The target is adenylate kinase from an unclassified Candidatus Gracilibacteria.

Target sequence: MKLAFVGIQGCGKGTQGRILAEKYGFKVLELGTEFRNIIKSGSELGEKIKELVNNGMQVTEDLGREVMEKILTENTDENIIYDGFIRNKWNLEVFNNFVEDYKVVLFEIDLNKAKNRLYSRMYDLETGETFPGDMQVNPKNGNKLVKRDDDKDLEAIKKRFSEYIEKTLPVVEAQQKQGIVYEINADQEIEKVTEELERKLGLK

Starting minibinder: GEEEARERLVSAFTIAVLDILEDNGATTRDVARIVARFEREGLDAALELYIASWGELVPEEVITRRGRQAIEEMIEKIEAEQ

Structure prediction before any mutation:
């Protein structure tokens, strides 16, 4: 089963991905993490990205496509969660060239709750994992958790929310017409979100 | 260019809607409906949908004023950059 997770930052999709990986053996592929891994790899592609970042430049769409293509070519597992791969039109174009017969999981949450969770969340800078706002240490590896600079700024959060609404949701709306979108109420306790996922995806 | 200016206007309107509706129990989908109407049919159509959907919780005059002001201020900002 192939799943593409979509949701506003702060919706809790990362937690659900970890739960499904543990319970059902899903591989979780998070685009930001894989992007950072390519940069660290010392590959020709990683060096091109480093050069742009070192010169204060943003990654171009052409380079972003190349990165996504590499990741998707190298990760062809049958039981996989793609987190953050469907964010805009060109992301979806690349994704559809490499991945077939997938389900889209759309996490829905109240805006105020998403804002509060994102503002309060903690981050493992080494692994890219996110945690609830009162945690100081990643329990898996002992790494100290920190608050990201852009999670401290409510204006930056609001801008990320506007980008999700403007760029991501229209893409998912088109996919809803294809009947492959599964809406999940993320405004529940973690266990209840997992139960809804299991029921709607036919995992139990 | 013109496409960039249009995107900035859409973003300004989206943020104005977020500023009001995030404290009124709205989801991202609720805001997206209003923003899609703005993109397809313009400001007046979007404000009409916004009032019809949220006018019981947010006064109509607040919806109208905030939405128009966001667009006017962004137009002024864009013009000042040229």
């Amino acid at each position: 089963m192939k799943l593409a997770f979509v949701g506003i930052q702060g919706c809790g999709k990362g937690t659900q991905g970890r739960i499904l990986a543990e319970k059902y053996g899903f591989k979780v592929l998070e685009l930001g993490t894989e992007f950072r891994n390519i940069i660290k790899s010392g590959s020709e592609l990683g060096e091109k990205i480093k050069e742009l970042v070192n010169n204060g430049m943003q990654v171009t769409e052409d380079l972003g496509r190349e990165v996504m293509e590499k990741i998707l070519t190298e990760n062809t597992d049958e039981n996989i969660i793609y987190d953050g791969f469907i964010r805009n039109k060109w992301n979806l174009e690349v994704f559809n060239n490499f991945v077939e017969d997938y389900k889209v999981v759309l996490f829905e949450i109240d805006l105020n709750k998403a804002k509060n969770r994102l503002y309060s969340r903690m981050y493992d800078l080494e692994t890219g994992e996110t945690f609830p706002g009162d945690m100081q240490v990643n329990p898996k590896n002992g790494n100290k958790l920190v608050k990201r600079d852009d999670d401290k700024d409510l204006e930056a959060i609001k801008k990320r929310f506007s980008e999700y609404i403007e760029k991501t949701l229209p893409v998912v709306e088109a996919q809803q017409k294809q009947g492959i979108v599964y809406e999940i109420n993320a405004d529940q306790e973690i266990e209840k979100v997992t139960e809804e996922l299991e029921r709607k995806l036919g995992l139990k | 260019g013109e496409e960039e200016a249009r995107e900035r206007l859409v973003s300004a309107f989206t943020i104005a809607v977020l500023d009001i509706l995030e404290d009124n129990g709205a989801t991202t989908r609720d805001v997206a409906r209003i923003v899609a109407r703005f993109e397809r049919e313009g400001l007046d159509a979007a404000l009409e949908l916004y009032i019809a959907s949220w006018g019981e919780l947010v006064p109509e005059e607040v919806i109208t004023r905030r939405g128009r002001q966001a667009i006017e201020e962004m137009i002024e900002k864009i013009e000042a950059e040229q």

All structures here are models, and every effect on binding is an estimate that has not been tested by experiment.

Step 1 makes the binder edits T14->Y/I15->Q/D23->T, all in helix 1. T14 lies against the target's helical residues S162, I165 and E166 and hydrogen-bonds to E166, while I15 and D23 only graze the target. The variant underperforms the starting design by a wide margin in silico, so the start remains the template, the design on which further edits are made. No reliable bound arrangement emerges. Replacing the closely engaged threonine with a bulky ring is a plausible cause, but the edits are not separated.

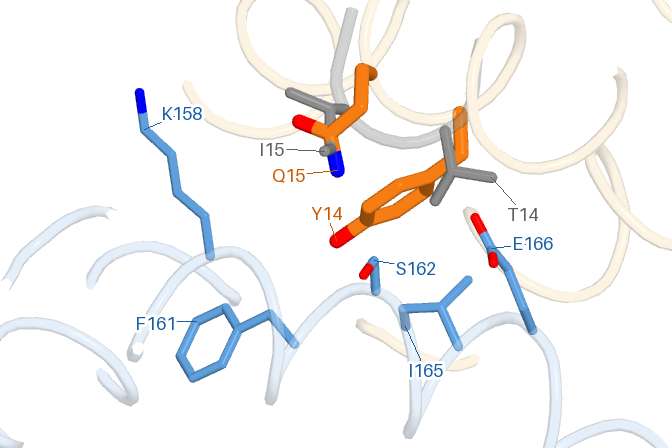
T14->Y/I15->Q near target K158, F161, S162, I165 and E166, with old side chains in gray, new ones in orange and target residues in blue. The close-ups each come from a single predicted structure, whose polar contacts are dashed; only those that persist from model to model count as bonds in the text.

Step 2 applies T14->V/I15->A/D23->E to the same positions, where T14 holds the hydrogen bond, I15 brushes target K158 and S162, and D23 brushes target N112 and K115. This set comes out far behind in the prediction and cannot be placed with confidence. Valine keeps the shape of threonine without its hydroxyl, which suggests that the hydrogen bond matters, though the other edits may contribute.

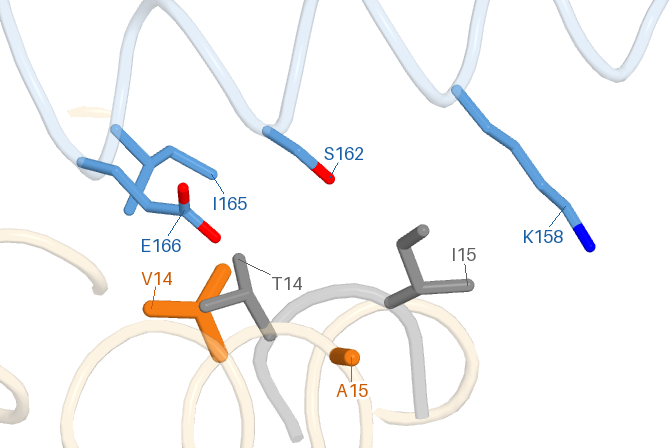
T14->V/I15->A beside target K158, S162, I165 and E166.

Step 3 is L18->M, at a helix 1 leucine that rests on target L111, F161, S162 and I165. The edit is computed to be favorable and enters the template. Methionine keeps those neighbors and also reaches target K158, while binder R29 gains contact with target L169. A longer, flexible chain probably follows this largely nonpolar surface better than branched leucine.

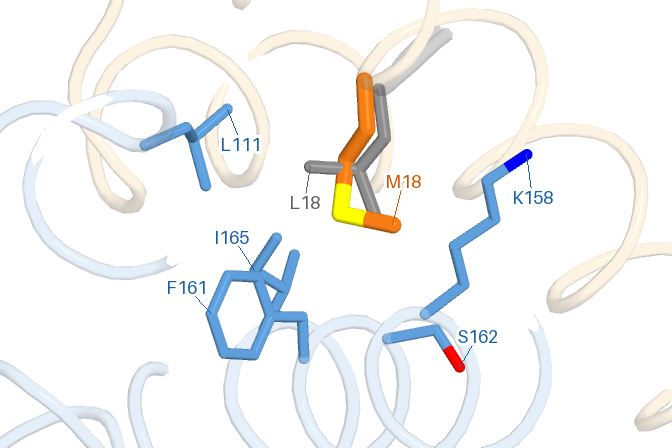
L18->M among target L111, K158, F161, S162 and I165.

Step 4 makes T14->L alone, replacing the threonine that meets target S162, I165 and E166. In silico it falls far behind the template, and the binder has no dependable placement. An edit here is thus enough to disrupt the modeled interface, probably because leucine cannot hydrogen-bond to E166, needs more room, or both.

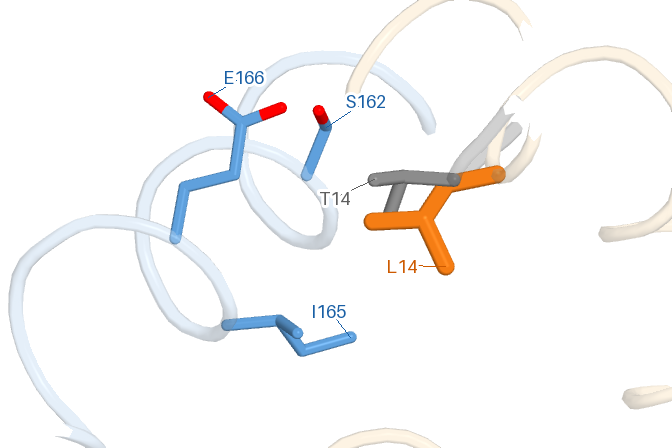
T14->L facing target S162, I165 and E166.

Step 5, E22->V, changes a helix 1 glutamate that touches target L111 and forms a salt bridge with target K115. The variant comes out behind in the prediction. Valine contacts target L111 and N112, but the salt bridge is gone, as is the contact between binder R29 and target L169. Nonpolar contact seems a poor substitute for the charge pair.

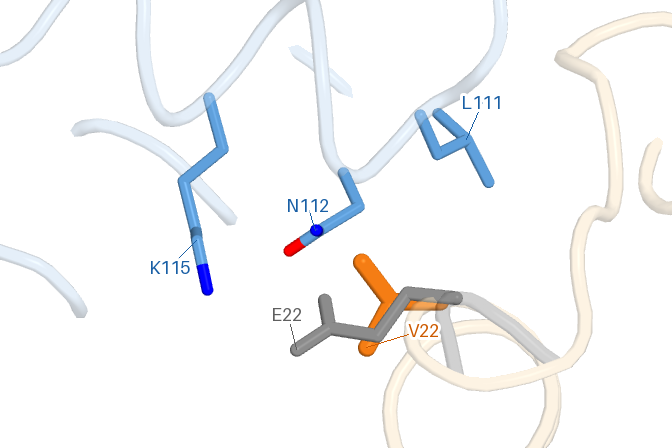
E22->V with target L111, N112 and K115.

Step 6 moves to helix 2 with R29->Y. The arginine forms salt bridges with E108 and E183 on the target's strands and lies against target E108 and L169. The edit is computed to be strongly unfavorable. Tyrosine only skims L169, and a neutral ring presumably cannot replace a positive charge beside these acidic residues.

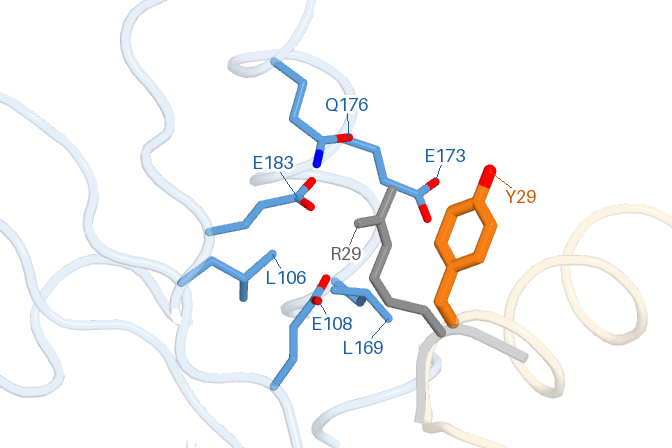
R29->Y and nearby target residues, including E108, L169 and E183.

Step 7 is T28->A, at a helix 2 threonine set among target I8, L111, Y164 and I165. It greatly outperforms the template in silico and is carried forward alongside M18. Alanine touches only Y164 and I165, so added contact does not explain the gain. The site may be too tight for a branched, polar side chain, and alanine's preference for helices may also help.

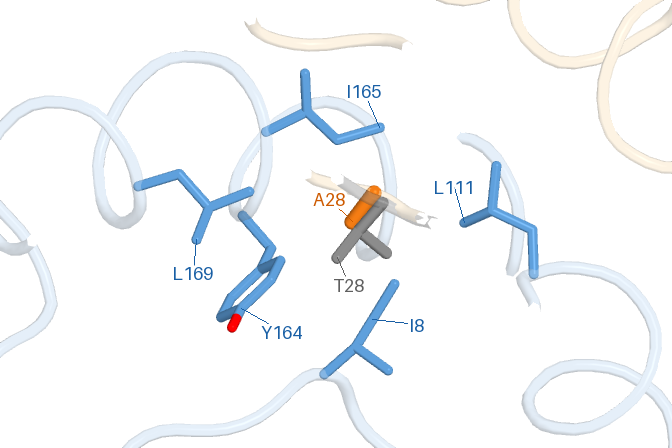
T28->A amid target I8, L111, Y164, I165 and L169.

Step 8, A32->G, removes a helix 2 methyl group that rests on target L169. The prediction is essentially unchanged, and the template keeps alanine. Glycine gives up L169 and makes only glancing contact with target I165, suggesting that the methyl contributes little on balance.

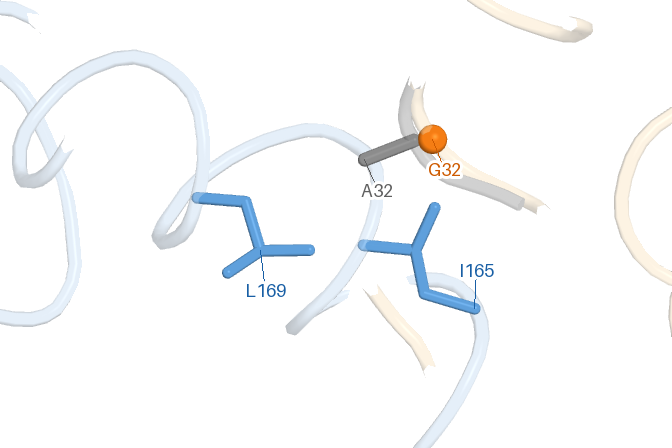
A32->G next to target I165 and L169.

Step 9 applies R29->L to the arginine that bridges target E108 and E183 and touches target L169. The variant underperforms heavily in silico, with no trustworthy bound arrangement. Like tyrosine, leucine offers nonpolar surface without charge, so the salt bridges are probably what this position supplies.

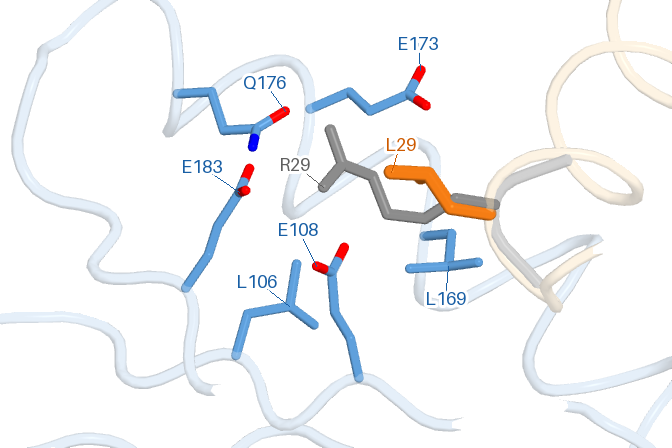
R29->L laid onto the earlier design's pose, with target residues including E108, L169 and E183.

Step 10 is I15->D, at the helix 1 isoleucine that grazes target K158 and S162. The edit is computed to be unfavorable. Aspartate brings a negative charge close to target E166, and repulsion is the likely cost. Even a position with little contact can be sensitive to charge.

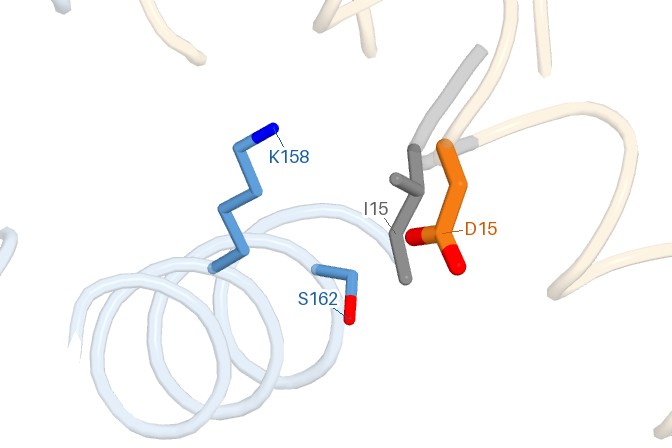
I15->D near target K158 and S162.

Step 11, E22->D, shortens the acidic side chain paired with target K115. It comes out behind the template in the prediction. Aspartate keeps the salt bridge, touches target N112 and hydrogen-bonds to that residue's backbone, so the contacts do not account for the loss. Glutamate's longer reach and greater helix preference could explain its advantage over both aspartate and valine.

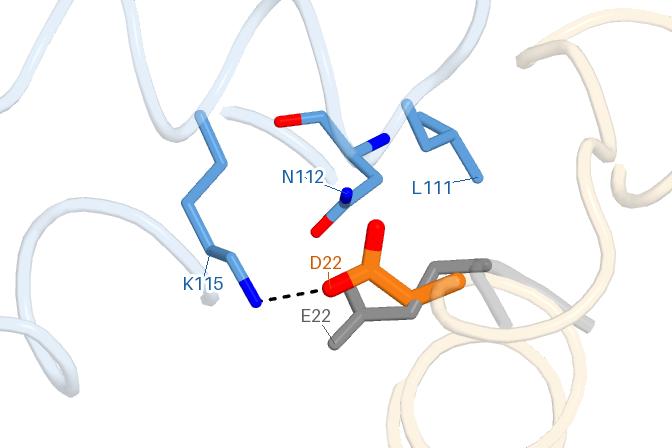
E22->D alongside target L111, N112 and K115.

Step 12 combines V10->Q/T14->V/T27->D. In helix 1, V10 leans on target E166 and T14 hydrogen-bonds to it, while T27 in the binder's loop touches target I109. The combination is computed to be highly unfavorable and yields no reliable complex. Loss of the T14 hydroxyl would fit the earlier results, but none of these edits is tested alone.

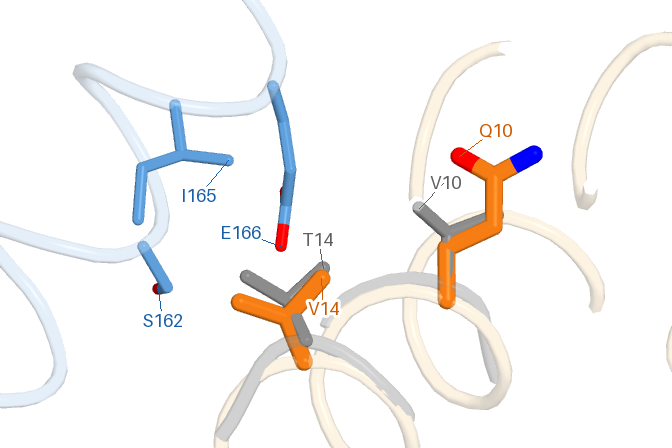
V10->Q/T14->V laid onto the earlier design's pose, by target S162, I165 and E166.

Step 13 makes S11->D/I15->P/A28->L. S11 lightly touches target K159, S162 and E166, I15 is similarly peripheral, and A28 sits against target Y164 and I165. The prediction puts this variant far behind and leaves its placement uncertain. Each edit could contribute: aspartate may repel E166, proline may distort helix 1, and leucine may crowd a site that suits alanine.

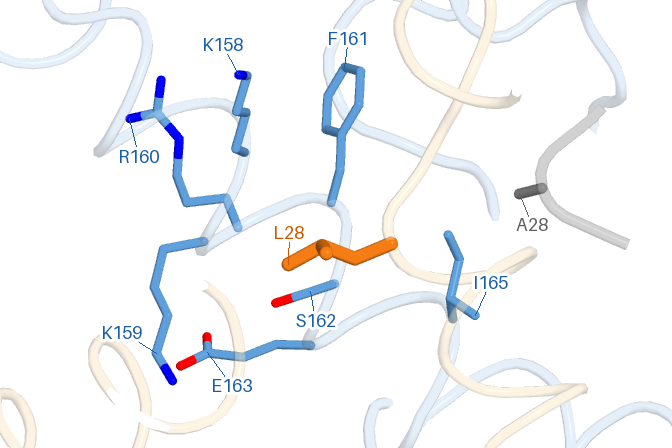
A28->L laid onto the earlier design's pose, with target residues including F161, S162 and I165.

Step 14, V10->K, replaces the valine resting on target E166. It comes out about level in silico, and the template keeps valine. Lysine still touches E166 but forms no salt bridge, and binder E7 now lies near that same negative charge. Any attraction from the lysine may be weak or offset by this repulsion.

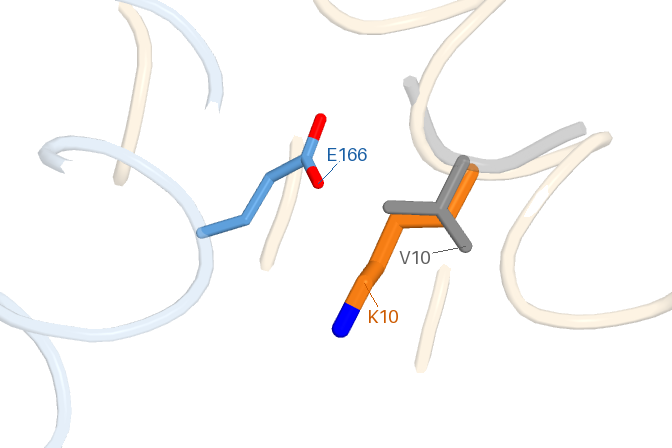
V10->K beside target E166.

Step 15 combines S11->T/N24->Q/A32->G. S11 brushes target K159, S162 and E166, N24 in helix 1 has no consistent partner, and A32 touches target L169. The set comes out ahead in the prediction and becomes the template. T11 hydrogen-bonds to E166, Q24 still lacks a steady contact, and G32 just grazes target I165. Elsewhere, binder M18 picks up contact with target S162, and T14 no longer presses against E166 but keeps its hydrogen bond. Since A32->G alone is neutral, the new bond from T11 is a plausible source of the gain, though it is not isolated.

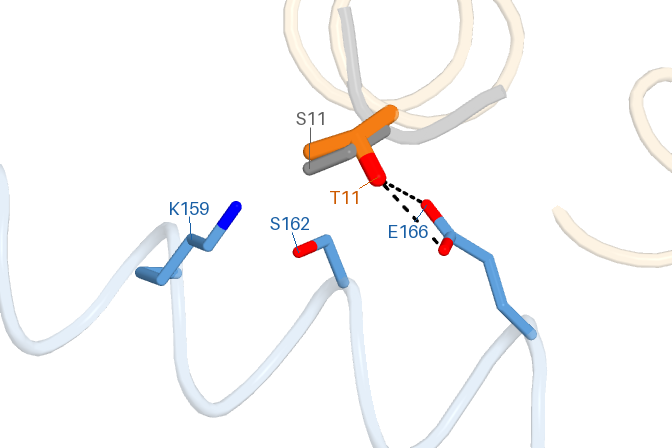
S11->T near target K159, S162 and E166.

Step 16 is A26->I, at a binder loop residue whose backbone hydrogen-bonds to the backbone of target L111. The variant underperforms the template in silico. That bond persists, the isoleucine backbone adds a hydrogen bond to target D110, and binder I15 gains contact with target K158. These contacts do not explain the result, though a bulky, branched residue may strain the loop.

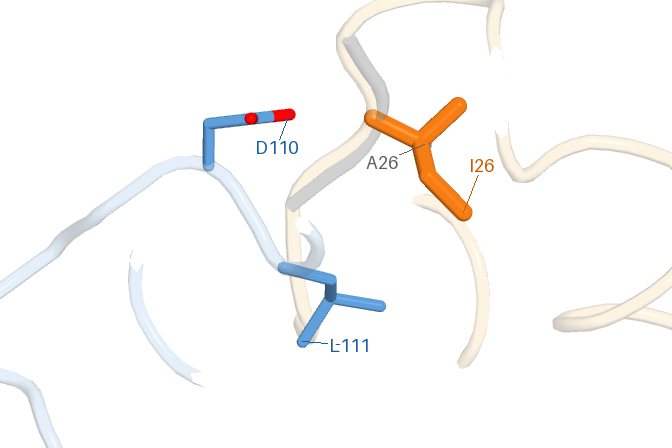
A26->I with target D110 and L111.

The best design of the series is the template from step 15, which carries S11->T/L18->M/N24->Q/T28->A/A32->G. It comes out far ahead of the start in the prediction, and its interface is modeled with confidence.

Its sequence: GEEEARERLVTAFTIAVMDILEDQGATARDVGRIVARFEREGLDAALELYIASWGELVPEEVITRRGRQAIEEMIEKIEAEQ

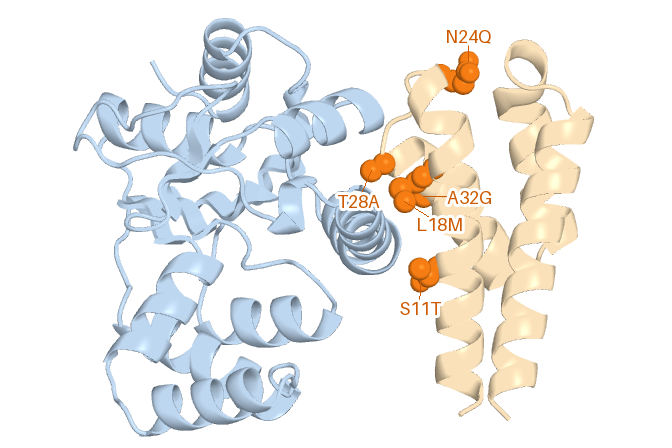
The whole final complex, with the target in pale blue, the binder in pale orange and side chains that differ from the start as orange spheres.

Against this target, the predictions favor a binder that fits closely along the helical surface around F161, Y164 and I165. Binder position 18 does better with flexible methionine than with leucine, position 28 does much better with small alanine than with threonine, and binder V31 adds contact with I165. Threonine is preferred at binder position 14, probably for its compact shape and its hydrogen bond to target E166. A threonine at position 11 can bond to the same glutamate, although its benefit is seen only in combination.

Around this patch, the predictions favor long, complementary charges: arginine at binder position 29 for target E108 and E183, and glutamate at 22 for target K115. The final model also pairs binder E7 with target K167 and binder D19 with target K158, though neither position is varied. Alanine is preferred over isoleucine at binder position 26, where the two backbones meet, while lysine at 10 and glycine at 32 are tolerated. The largest predicted penalties from single edits come from putting leucine at 14 or a neutral side chain at 29. An acid at 15 and a shorter side chain at 22 are also best avoided.